# Reading an Antibody Interface Swap by Swap: a DUF4911 Domain-Containing Protein

The target is a DUF4911 domain-containing protein from Calditrichota; the sequence may be one domain of it: MQNLIKEMQKVKVYELEPQQLDDLLASAEIIFERDTLISGFIRILKYNNYFITQETTDKNKVVLRLYKSEEEARALVNDHLDTYDQMWDGCGCRVDYYA

The starting antibody Fv, with each chain numbered sequentially from its first residue: VH: EVQLVESGGGLVQPGGSLRLSCAASGFTLSDYFMHWVRQAPGKGLEWVASIYAKFSFTSYADSVKGRFTISADTSKNTAYLQMNSLRAEDTAVYYCARDKDELPADWYFAYWGQGTLVTVSS VL: DIQMTQSPSSLSASVGDRVTITCRASQSIIINLAWYQQKPGKAPKLLIYSYDNLQSGVPSRFSGSRSGTDFTLTISSLQPEDFATYYCQQFRGLTATFGQGTKVEIK

Co-folded model of the target and the binder:
């Protein structure tokens, strides 16, 4: 975790190897988590005084972004969720039961 | 190896119709938002329409809503822009573009085609 | 609808100069800003995404910064290949808006 934070302070958007996701989630406090229904899960992680947004795509690409403020992390996540919710409401995506 | 190739541009009279194509290679089109962005001669860039084919989702600029239709044929890995009721102000080079990553909420146009010219004139 | 006010519309500069271009969003766009370079007859090229992250292959003399809704592209030492038109672009609410562009010309 500490080495990841050092790298993310240089490059604020970081692509994590998919197999490292479980270790990441175990190393930080999950303070927000939601299924987007479009592009996997979106999370806010807290580690010490840092906040990390985590998104996982349908292709298991894991993207992290580092914040020093919970307010800024929540602003980004809320914006992404509004986008995903609009896509879901505007698509023909419905759960169909097999008859 | 990501490549986008637009085609279908040309001269058309006002009120006419034209269909543009964007043939994609090096990636699966339905994994990304695909975008059309236009540029009138000597003018700036204007976003036109976007499609996320995986969920059949489309979005349009107000200036083209109701006249233009974006679509995709995933079996041909190709996006389309059907342009109806064309006006002189639609004259532009039309680019197709793909996002940097498979994150649908992140619209960063990292890959562009060469553009195709549409001229709407009497 | 979110407007992007880009300034200046044009500037003249010499090789080696520090160049600064600004875009102001009419409302919050958080970090959702990109910068593009376009040369005559060519498609735009992505320079910076998420307001301050360099796209792969972009020289380190390019940098981005943010203060609230004010965004800045800086070229620390202008090179001959940097004479081009630059655009900012925001996205929010499944729409996108470009600034009107800044033409950087040789003095």

The structures and binding effects described here are all computed predictions; none has been measured.

## Step 1: heavy-chain Lys54→His, heavy-chain Leu103→Ile, light-chain Tyr49→Asn

The interface with the target after these three swaps is predicted to be about as stable as before, so the incumbent stays. In CDR-H2, heavy-chain Lys54 forms a salt bridge with target Asp58; His54 finds no steady partner. Framework light-chain Tyr49 packs against target Val13, and Asn49 does not. In CDR-H3, Leu103 rests on target Glu55, Thr57 and Val63, and Ile103 keeps Glu55 and Val63. Ile is probably tolerated because it is also nonpolar and of similar size.

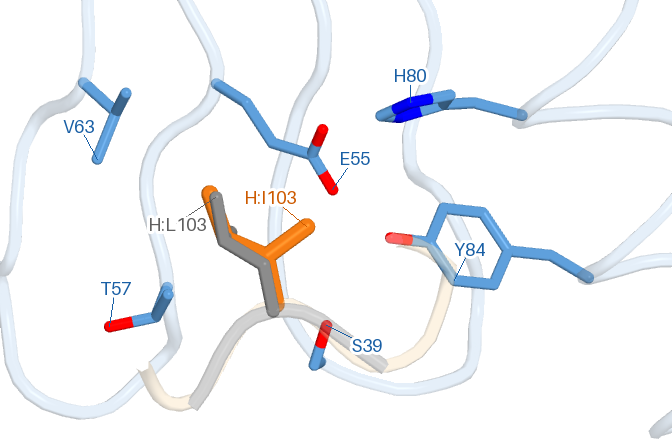
Heavy-chain Leu103→Ile near target Glu55, Thr57 and Val63, with the old side chain gray, the new one orange and the target's residues blue. These views use one predicted model apiece and draw its polar contacts as dashes; the description keeps to bonds found in a majority of the models.

## Step 2: heavy-chain Phe55→Leu, light-chain Ser50→Phe, light-chain Asp52→Phe

Set against the incumbent, this variant is predicted to bind less well, and it is not carried forward. In CDR-H2, Phe55 packs on target Ile38, Cys91 and Cys93; Leu55 reaches only the first two. In CDR-L2, Ser50 gives up a hydrogen bond to target Arg65, and Phe50 packs on Arg65 and Val13 instead. Asp52 had a salt bridge with target Lys12, while Phe52 lies against Lys10, Val11 and Lys12. A likely cost is that Phe cannot pair with a lysine's charge.

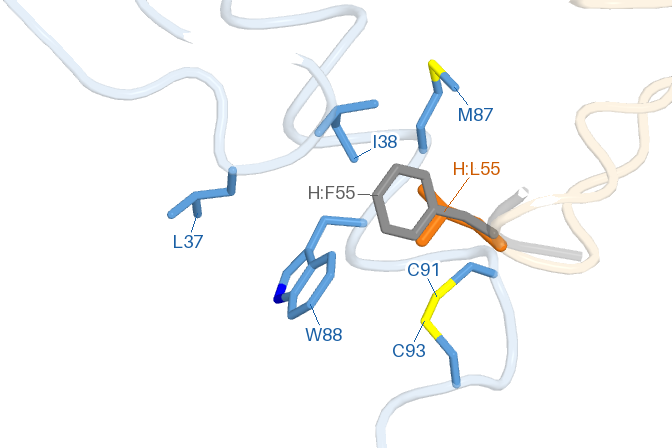
Heavy-chain Phe55→Leu beside target Ile38, Cys91 and Cys93.

## Step 3: heavy-chain Phe57→Val, heavy-chain Leu103→Tyr, light-chain Asp52→Tyr

The predicted effect of these swaps on binding is strongly unfavorable, and the incumbent holds. In CDR-H2, Phe57 packs on target Met87 and Gly90; the smaller Val57 touches Met87 and Cys91. In CDR-H3, Tyr103 keeps only Thr57 of Leu103's three neighbors. Light-chain Tyr52 hydrogen-bonds to the backbone of target Lys10 but loses the salt bridge with Lys12. Tyr103 is perhaps too bulky for the spot Leu fills, though the three swaps cannot be separated.

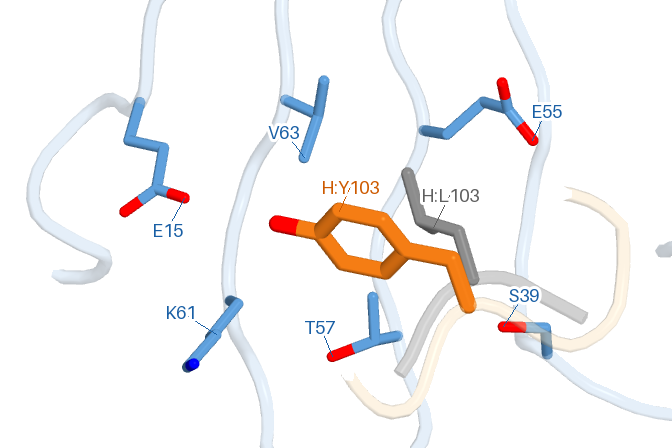
Heavy-chain Leu103→Tyr near target Glu55, Thr57 and Val63.

## Step 4: heavy-chain Ala105→Gly, light-chain Ile31→Thr, light-chain Asn32→Gly

The interface after these swaps is predicted to be much less stable, so none is kept. In CDR-H3, Ala105 packs on target His80, Thr83 and Tyr84; Gly105 offers only a hydrogen bond from its own backbone to His80. In CDR-L1, Ile31 sits on target Arg65 and Leu76, whereas Thr31 packs on Ala75 and Leu76 and hydrogen-bonds to Asp79. Asn32 had its own hydrogen bond to Asp79, and Gly32 makes no steady contact. Both glycines lack a side chain to contribute, which plausibly accounts for part of the loss.

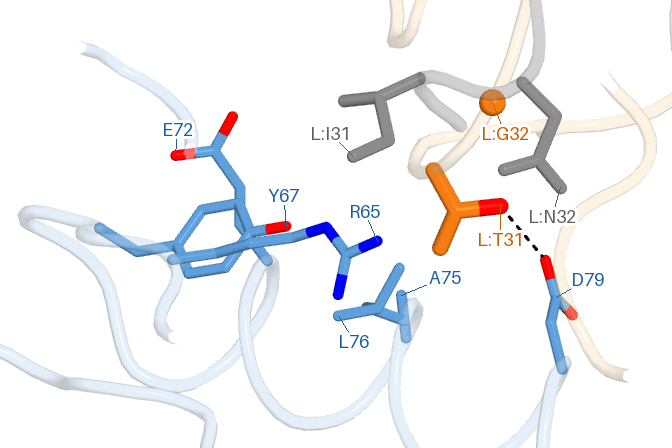
Light-chain Ile31→Thr and Asn32→Gly near target Arg65, Leu76 and Asp79.

## Step 5: heavy-chain Phe55→Pro, light-chain Ile30→Tyr, light-chain Ile31→Leu

Compared with the incumbent, this variant is predicted to bind far less well, and it is dropped. Pro55 still packs on target Ile38 and Cys91 but loses Cys93. In CDR-L1, Ile30 packs on target Leu76 and Asp79, while Tyr30 moves to Ala75 and Asp79. Leu31 trades Arg65 and Leu76 for Tyr67. The salt bridge between heavy-chain Lys54 and target Asp58 also disappears. Pro lacks the broad aromatic face of Phe, a reasonable but unisolated explanation.

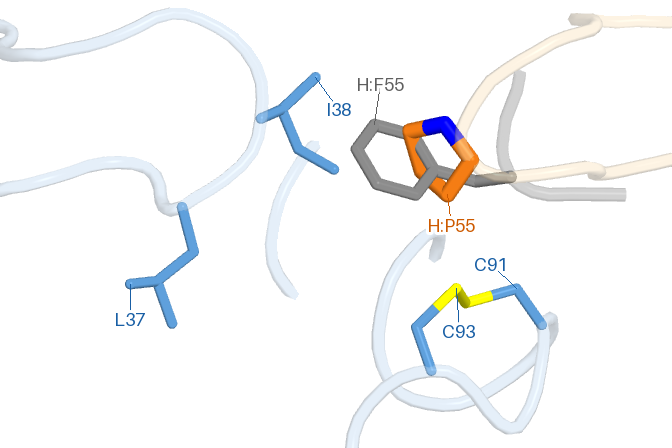
Heavy-chain Phe55→Pro beside target Ile38, Cys91 and Cys93.

## Step 6: light-chain Ile30→Leu, light-chain Tyr51→Ile, light-chain Gly93→Leu

The predicted effect of this trio on binding is favorable, and all three swaps are carried forward into a new incumbent. Leu30 keeps Ile30's contacts with target Leu76 and Asp79. In CDR-L2, Tyr51 made little contact with target Lys12, and Ile51 packs on it properly. In CDR-L3, Gly93 had almost nothing to offer target Gln86, while Leu93 packs on Asp82. Added nonpolar surface at 51 and 93 may help. Heavy-chain Lys100 also gains a salt bridge with target Glu15, although the one between Lys54 and Asp58 is lost.

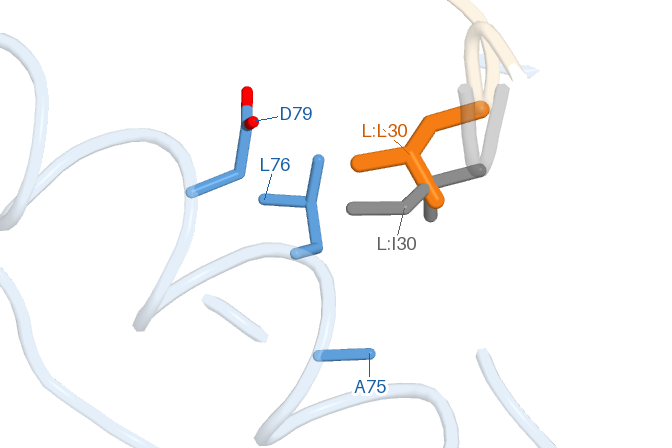
Light-chain Ile30→Leu near target Ala75, Leu76 and Asp79.

## Step 7: heavy-chain Pro104→Ile, heavy-chain Ala105→Gly, heavy-chain Asp106→Glu

The interface after these CDR-H3 swaps is predicted to be much less stable than the incumbent's, which remains in place. Pro104 packs on target Ile38, Ser39, Tyr84 and Met87, and Ile104 loses only Ser39. Gly105 gives up nearly all of Ala105's packing on His80, Thr83 and Tyr84. Glu106 retains Asp106's salt bridge with target Arg65 and adds packing on His80. The missing methyl group at 105 is one plausible contributor; the salt bridge between Lys100 and Glu15 is also gone.

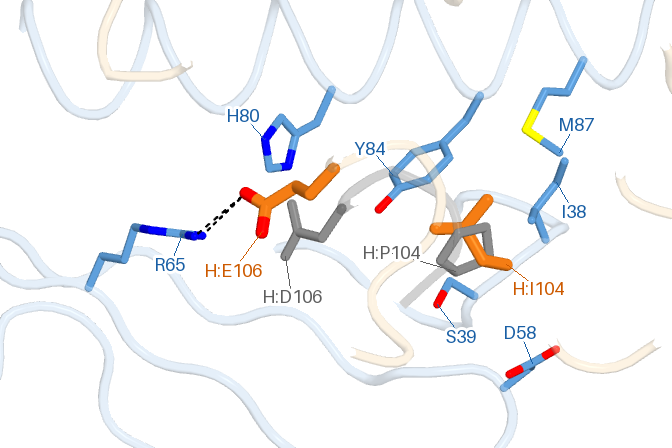
Heavy-chain Pro104→Ile and Asp106→Glu near target Ile38, Arg65, Tyr84 and Met87.

## Step 8: light-chain Leu30→Trp, light-chain Asp52→Glu, light-chain Leu93→Tyr

Against the incumbent, the predicted binding of this variant is far inferior, and it goes no further. Trp30 packs on target Glu72, Ala75 and Leu76 but leaves Asp79. Glu52 still packs on target Lys12, yet the salt bridge and the hydrogen bond to Lys12's backbone are gone. Tyr93 barely meets Gln86, where Leu93 had packed on Asp82. Glu has the same charge as Asp but a longer side chain, so length may matter at 52.

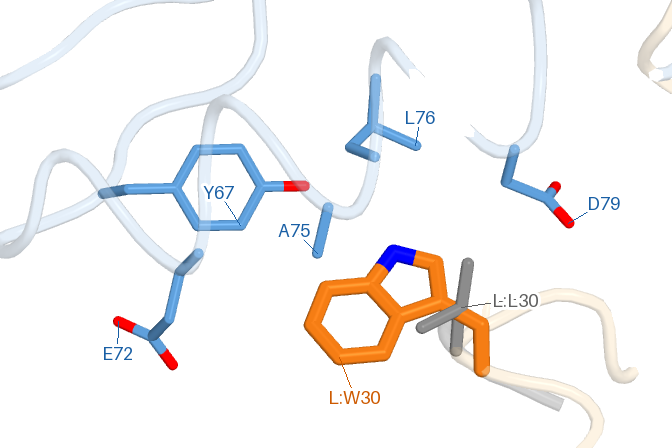
Light-chain Leu30→Trp near target Glu72, Ala75, Leu76 and Asp79.

## Step 9: heavy-chain Asp31→Lys, heavy-chain Phe55→Ile, light-chain Ile31→Leu

These swaps are predicted to have an unfavorable effect on binding, and the incumbent is unchanged. In CDR-H1, Asp31 forms a salt bridge with target Lys59; Lys31 makes no steady contact, as expected when one positive charge faces another. Ile55 keeps target Trp88 and Cys91 and picks up Met87, but loses Ile38 and Cys93. Light-chain Leu31 packs on Lys12 just as Ile31 did. Lys54 regains its salt bridge with Asp58, which does not rescue the variant.

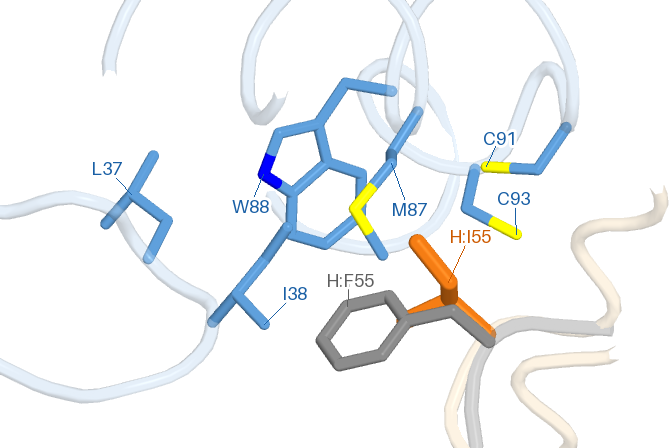
Heavy-chain Phe55→Ile beside target Ile38, Met87, Trp88 and Cys91.

## Step 10: heavy-chain Pro104→Leu, heavy-chain Ala105→Gly, light-chain Arg92→Trp

The interface after these swaps is predicted to be much less stable, and the incumbent stands. Leu104 holds on to target Met87 alone, losing Ile38, Ser39 and Tyr84. Gly105 again makes only slight contact with Thr83. In CDR-L3, Arg92 has a salt bridge with target Asp79; Trp92 packs on the same residue without a charge to offer it. Reduced packing by CDR-H3 is a likely factor, shared between positions 104 and 105.

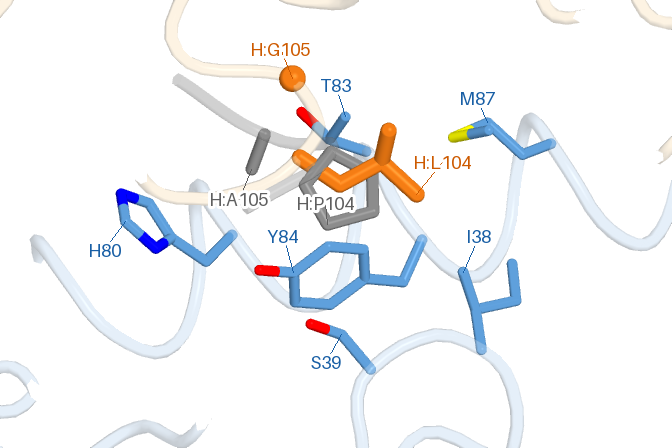
Heavy-chain Pro104→Leu and Ala105→Gly near target Ile38, His80, Tyr84 and Met87.

## Step 11: heavy-chain Glu102→Asp, heavy-chain Ala105→Gly, light-chain Ile31→Thr

Measured against the incumbent in the same predictions, this variant binds far less well and is set aside. Asp102 keeps Glu102's hydrogen bond to target Thr57 but no longer packs on Lys59, perhaps because its side chain is shorter. Gly105 has only faint contact with His80, Thr83 and Tyr84. Thr31 leaves Lys12 and barely meets Tyr67 and Leu76. Heavy-chain Phe55 also loses both target cysteines, so the damage is spread out.

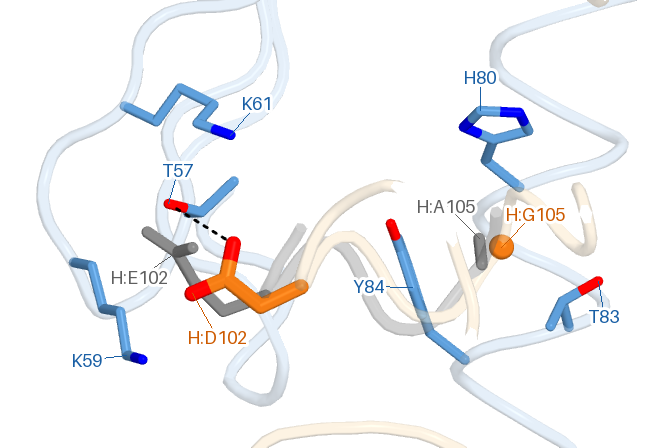
Heavy-chain Glu102→Asp and Ala105→Gly near target Thr57, Lys59, His80 and Tyr84.

## Step 12: heavy-chain Leu103→Lys, heavy-chain Asp106→Ile, light-chain Leu30→Glu

The predicted effect on binding is strongly unfavorable, and no swap is adopted. Lys103 packs on target Thr57 only, leaving Glu55 and Val63. Ile106 packs on His80 but cannot form Asp106's salt bridge with Arg65. Glu30 has only weak contact with Ala75 and Leu76, and Leu30's packing on Asp79 is gone. Losing the charge pair at 106 is a plausible cost, alongside the lost packing at 103 and 30.

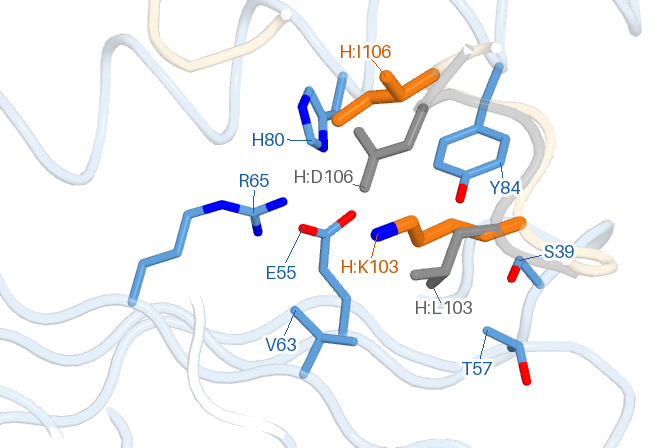
Heavy-chain Leu103→Lys and Asp106→Ile near target Glu55, Val63, Arg65 and His80.

## Step 13: heavy-chain Phe55→Met, heavy-chain Phe57→Trp, light-chain Asn53→Met

The interface after these swaps is predicted to be much less stable, and the incumbent is retained. The heavy-chain contacts do not show why: Met55 exchanges Cys93 for Met87, and Trp57 keeps Met87 and Gly90 while adding Gln86. In CDR-L2, Asn53 hydrogen-bonds to the backbone of target Lys12 and Val13. Met53 packs on Val11, Lys12 and Val13, but its nonpolar side chain cannot replace those bonds, a possible part of the loss.

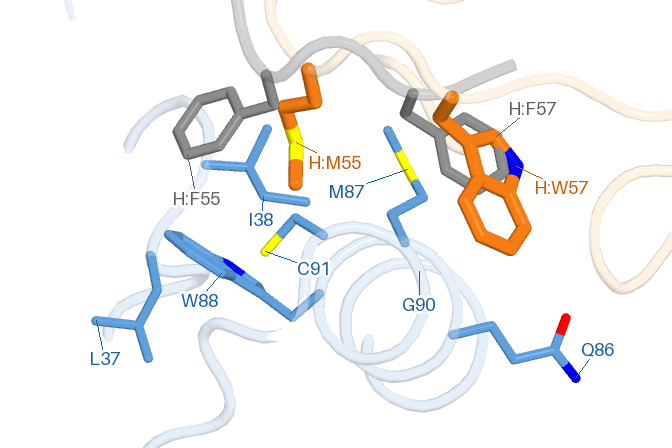
Heavy-chain Phe55→Met and Phe57→Trp near target Ile38, Gln86, Met87 and Trp88.

## Step 14: light-chain Asn53→Tyr, light-chain Arg92→Trp, light-chain Leu93→Ile

Beside the incumbent, this variant is predicted to be a far poorer binder, and it is not kept. Tyr53 swaps Asn53's two backbone hydrogen bonds for one to the backbone of target Met8, and packs on Val11 and Lys12. Trp92 hardly touches Asp79, losing Arg92's salt bridge. Ile93 packs on Gln86 rather than Asp82. Tyr's bulk may prevent it from sitting as Asn does. The salt bridge between heavy-chain Asp31 and target Lys59 is lost too.

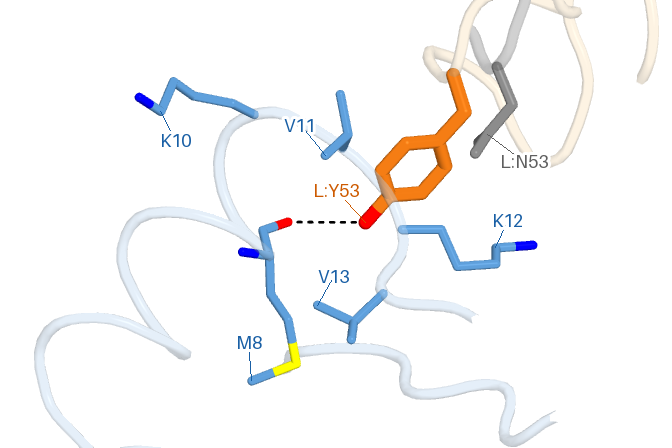
Light-chain Asn53→Tyr near target Met8, Val11, Lys12 and Val13.

## Step 15: light-chain Leu30→Asn, light-chain Arg92→Gly, light-chain Leu93→Val

The predicted effect of these swaps on binding is favorable, and all three are carried forward; with Ile51 retained, they define the new incumbent. Asn30 hydrogen-bonds to target Tyr67 and to the backbone of Glu72, while packing on Tyr67 and Leu76. Its polar side chain probably suits these partners. Gly92 gives up the salt bridge with Asp79 and touches nothing steadily. Val93 packs on Asp79, Asp82 and Thr83, more than Leu93 reached. Lys54 also recovers its salt bridge with Asp58.

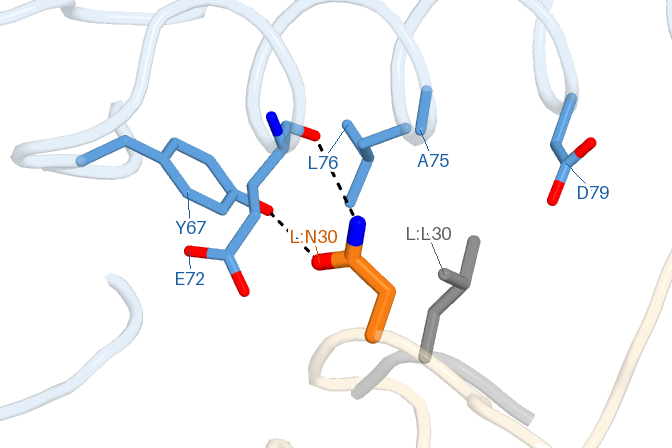
Light-chain Leu30→Asn near target Tyr67, Glu72 and Leu76.

## Step 16: heavy-chain Phe33→Trp, heavy-chain Leu103→Ala, light-chain Asn53→Tyr

The interface after these swaps is predicted to be much less stable, and the incumbent stays. Before the change, CDR-H1 Phe33 packs on target Met87, Leu103 on Glu55, Thr57 and Val63, and Asn53 holds the backbone of Lys12 and Val13. The model does not settle on a reliable placement for the variant, so its new contacts cannot be read. Ala103 is smaller than Leu and would be expected to fill less space, but that is only part of a three-swap change.

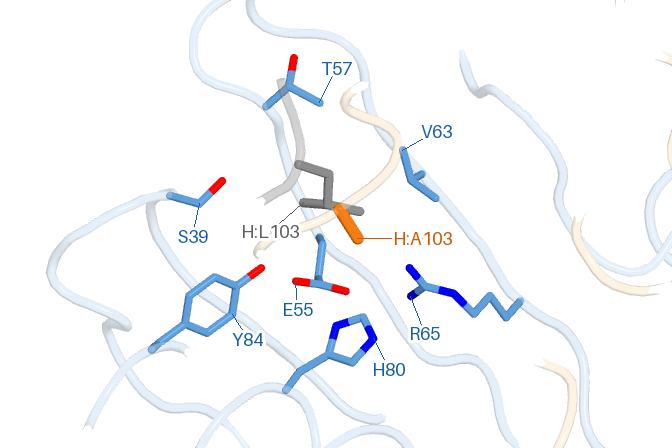
Heavy-chain Leu103→Ala, with the variant laid onto the earlier design's pose, near target Glu55, Thr57 and Val63.

## The overall best design

The best design is the one adopted at Step 15, predicted to bind far better than the start. It differs at four light-chain positions: Ile30→Asn, Tyr51→Ile, Arg92→Gly and Gly93→Val.

The final Fv: VH: EVQLVESGGGLVQPGGSLRLSCAASGFTLSDYFMHWVRQAPGKGLEWVASIYAKFSFTSYADSVKGRFTISADTSKNTAYLQMNSLRAEDTAVYYCARDKDELPADWYFAYWGQGTLVTVSS VL: DIQMTQSPSSLSASVGDRVTITCRASQSININLAWYQQKPGKAPKLLIYSIDNLQSGVPSRFSGSRSGTDFTLTISSLQPEDFATYYCQQFGVLTATFGQGTKVEIK

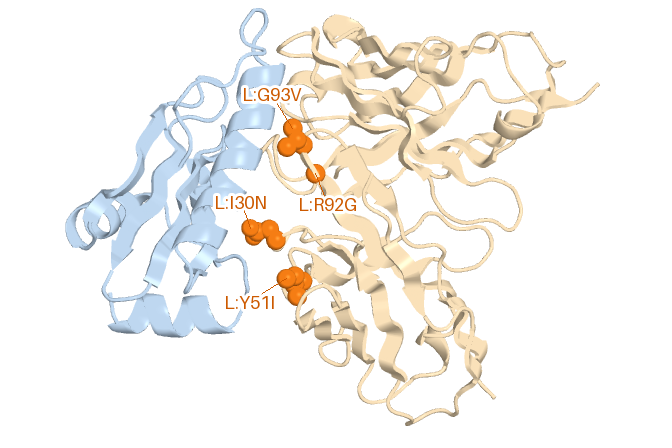
The whole final complex, with the target pale blue, the binder pale orange and the side chains that differ from the start shown as orange spheres.

## What this target wants from a binder

The predictions favor a nonpolar heavy-chain surface around target Ile38 and Met87, built from Phe33, Phe55, Phe57 and Pro104. Every replacement tried at these positions came in a losing set, though never alone. At 103, Leu or perhaps Ile is favored over Tyr, Lys or Ala. Ala105 deserves particular care: Gly appeared there in four sets, each much worse, and its packing faded every time.

Charges should be matched. Heavy-chain Asp31 faces Lys59, Asp106 faces Arg65, and light-chain Asp52 faces Lys12; Phe, Tyr and even Glu at 52 all accompanied losses. Not every salt bridge is essential, since the gain at Step 15 came despite losing the one from Arg92, and Lys54's came and went without tracking the outcome.

On the light chain, Asn53 is favored for its hold on the target's backbone, over Met or Tyr. Position 30 accepts Leu and, in the best design, Asn, while sets with Tyr, Trp or Glu fared badly. Position 93 appears to suit a modest nonpolar side chain such as Val, though Ile there sat in a losing set. Ile51 was kept from a winning trio, so its own share remains unknown. What to avoid, then, is glycine at 105, bulk at 53 and lost charge pairing at 52, all best retested one swap at a time.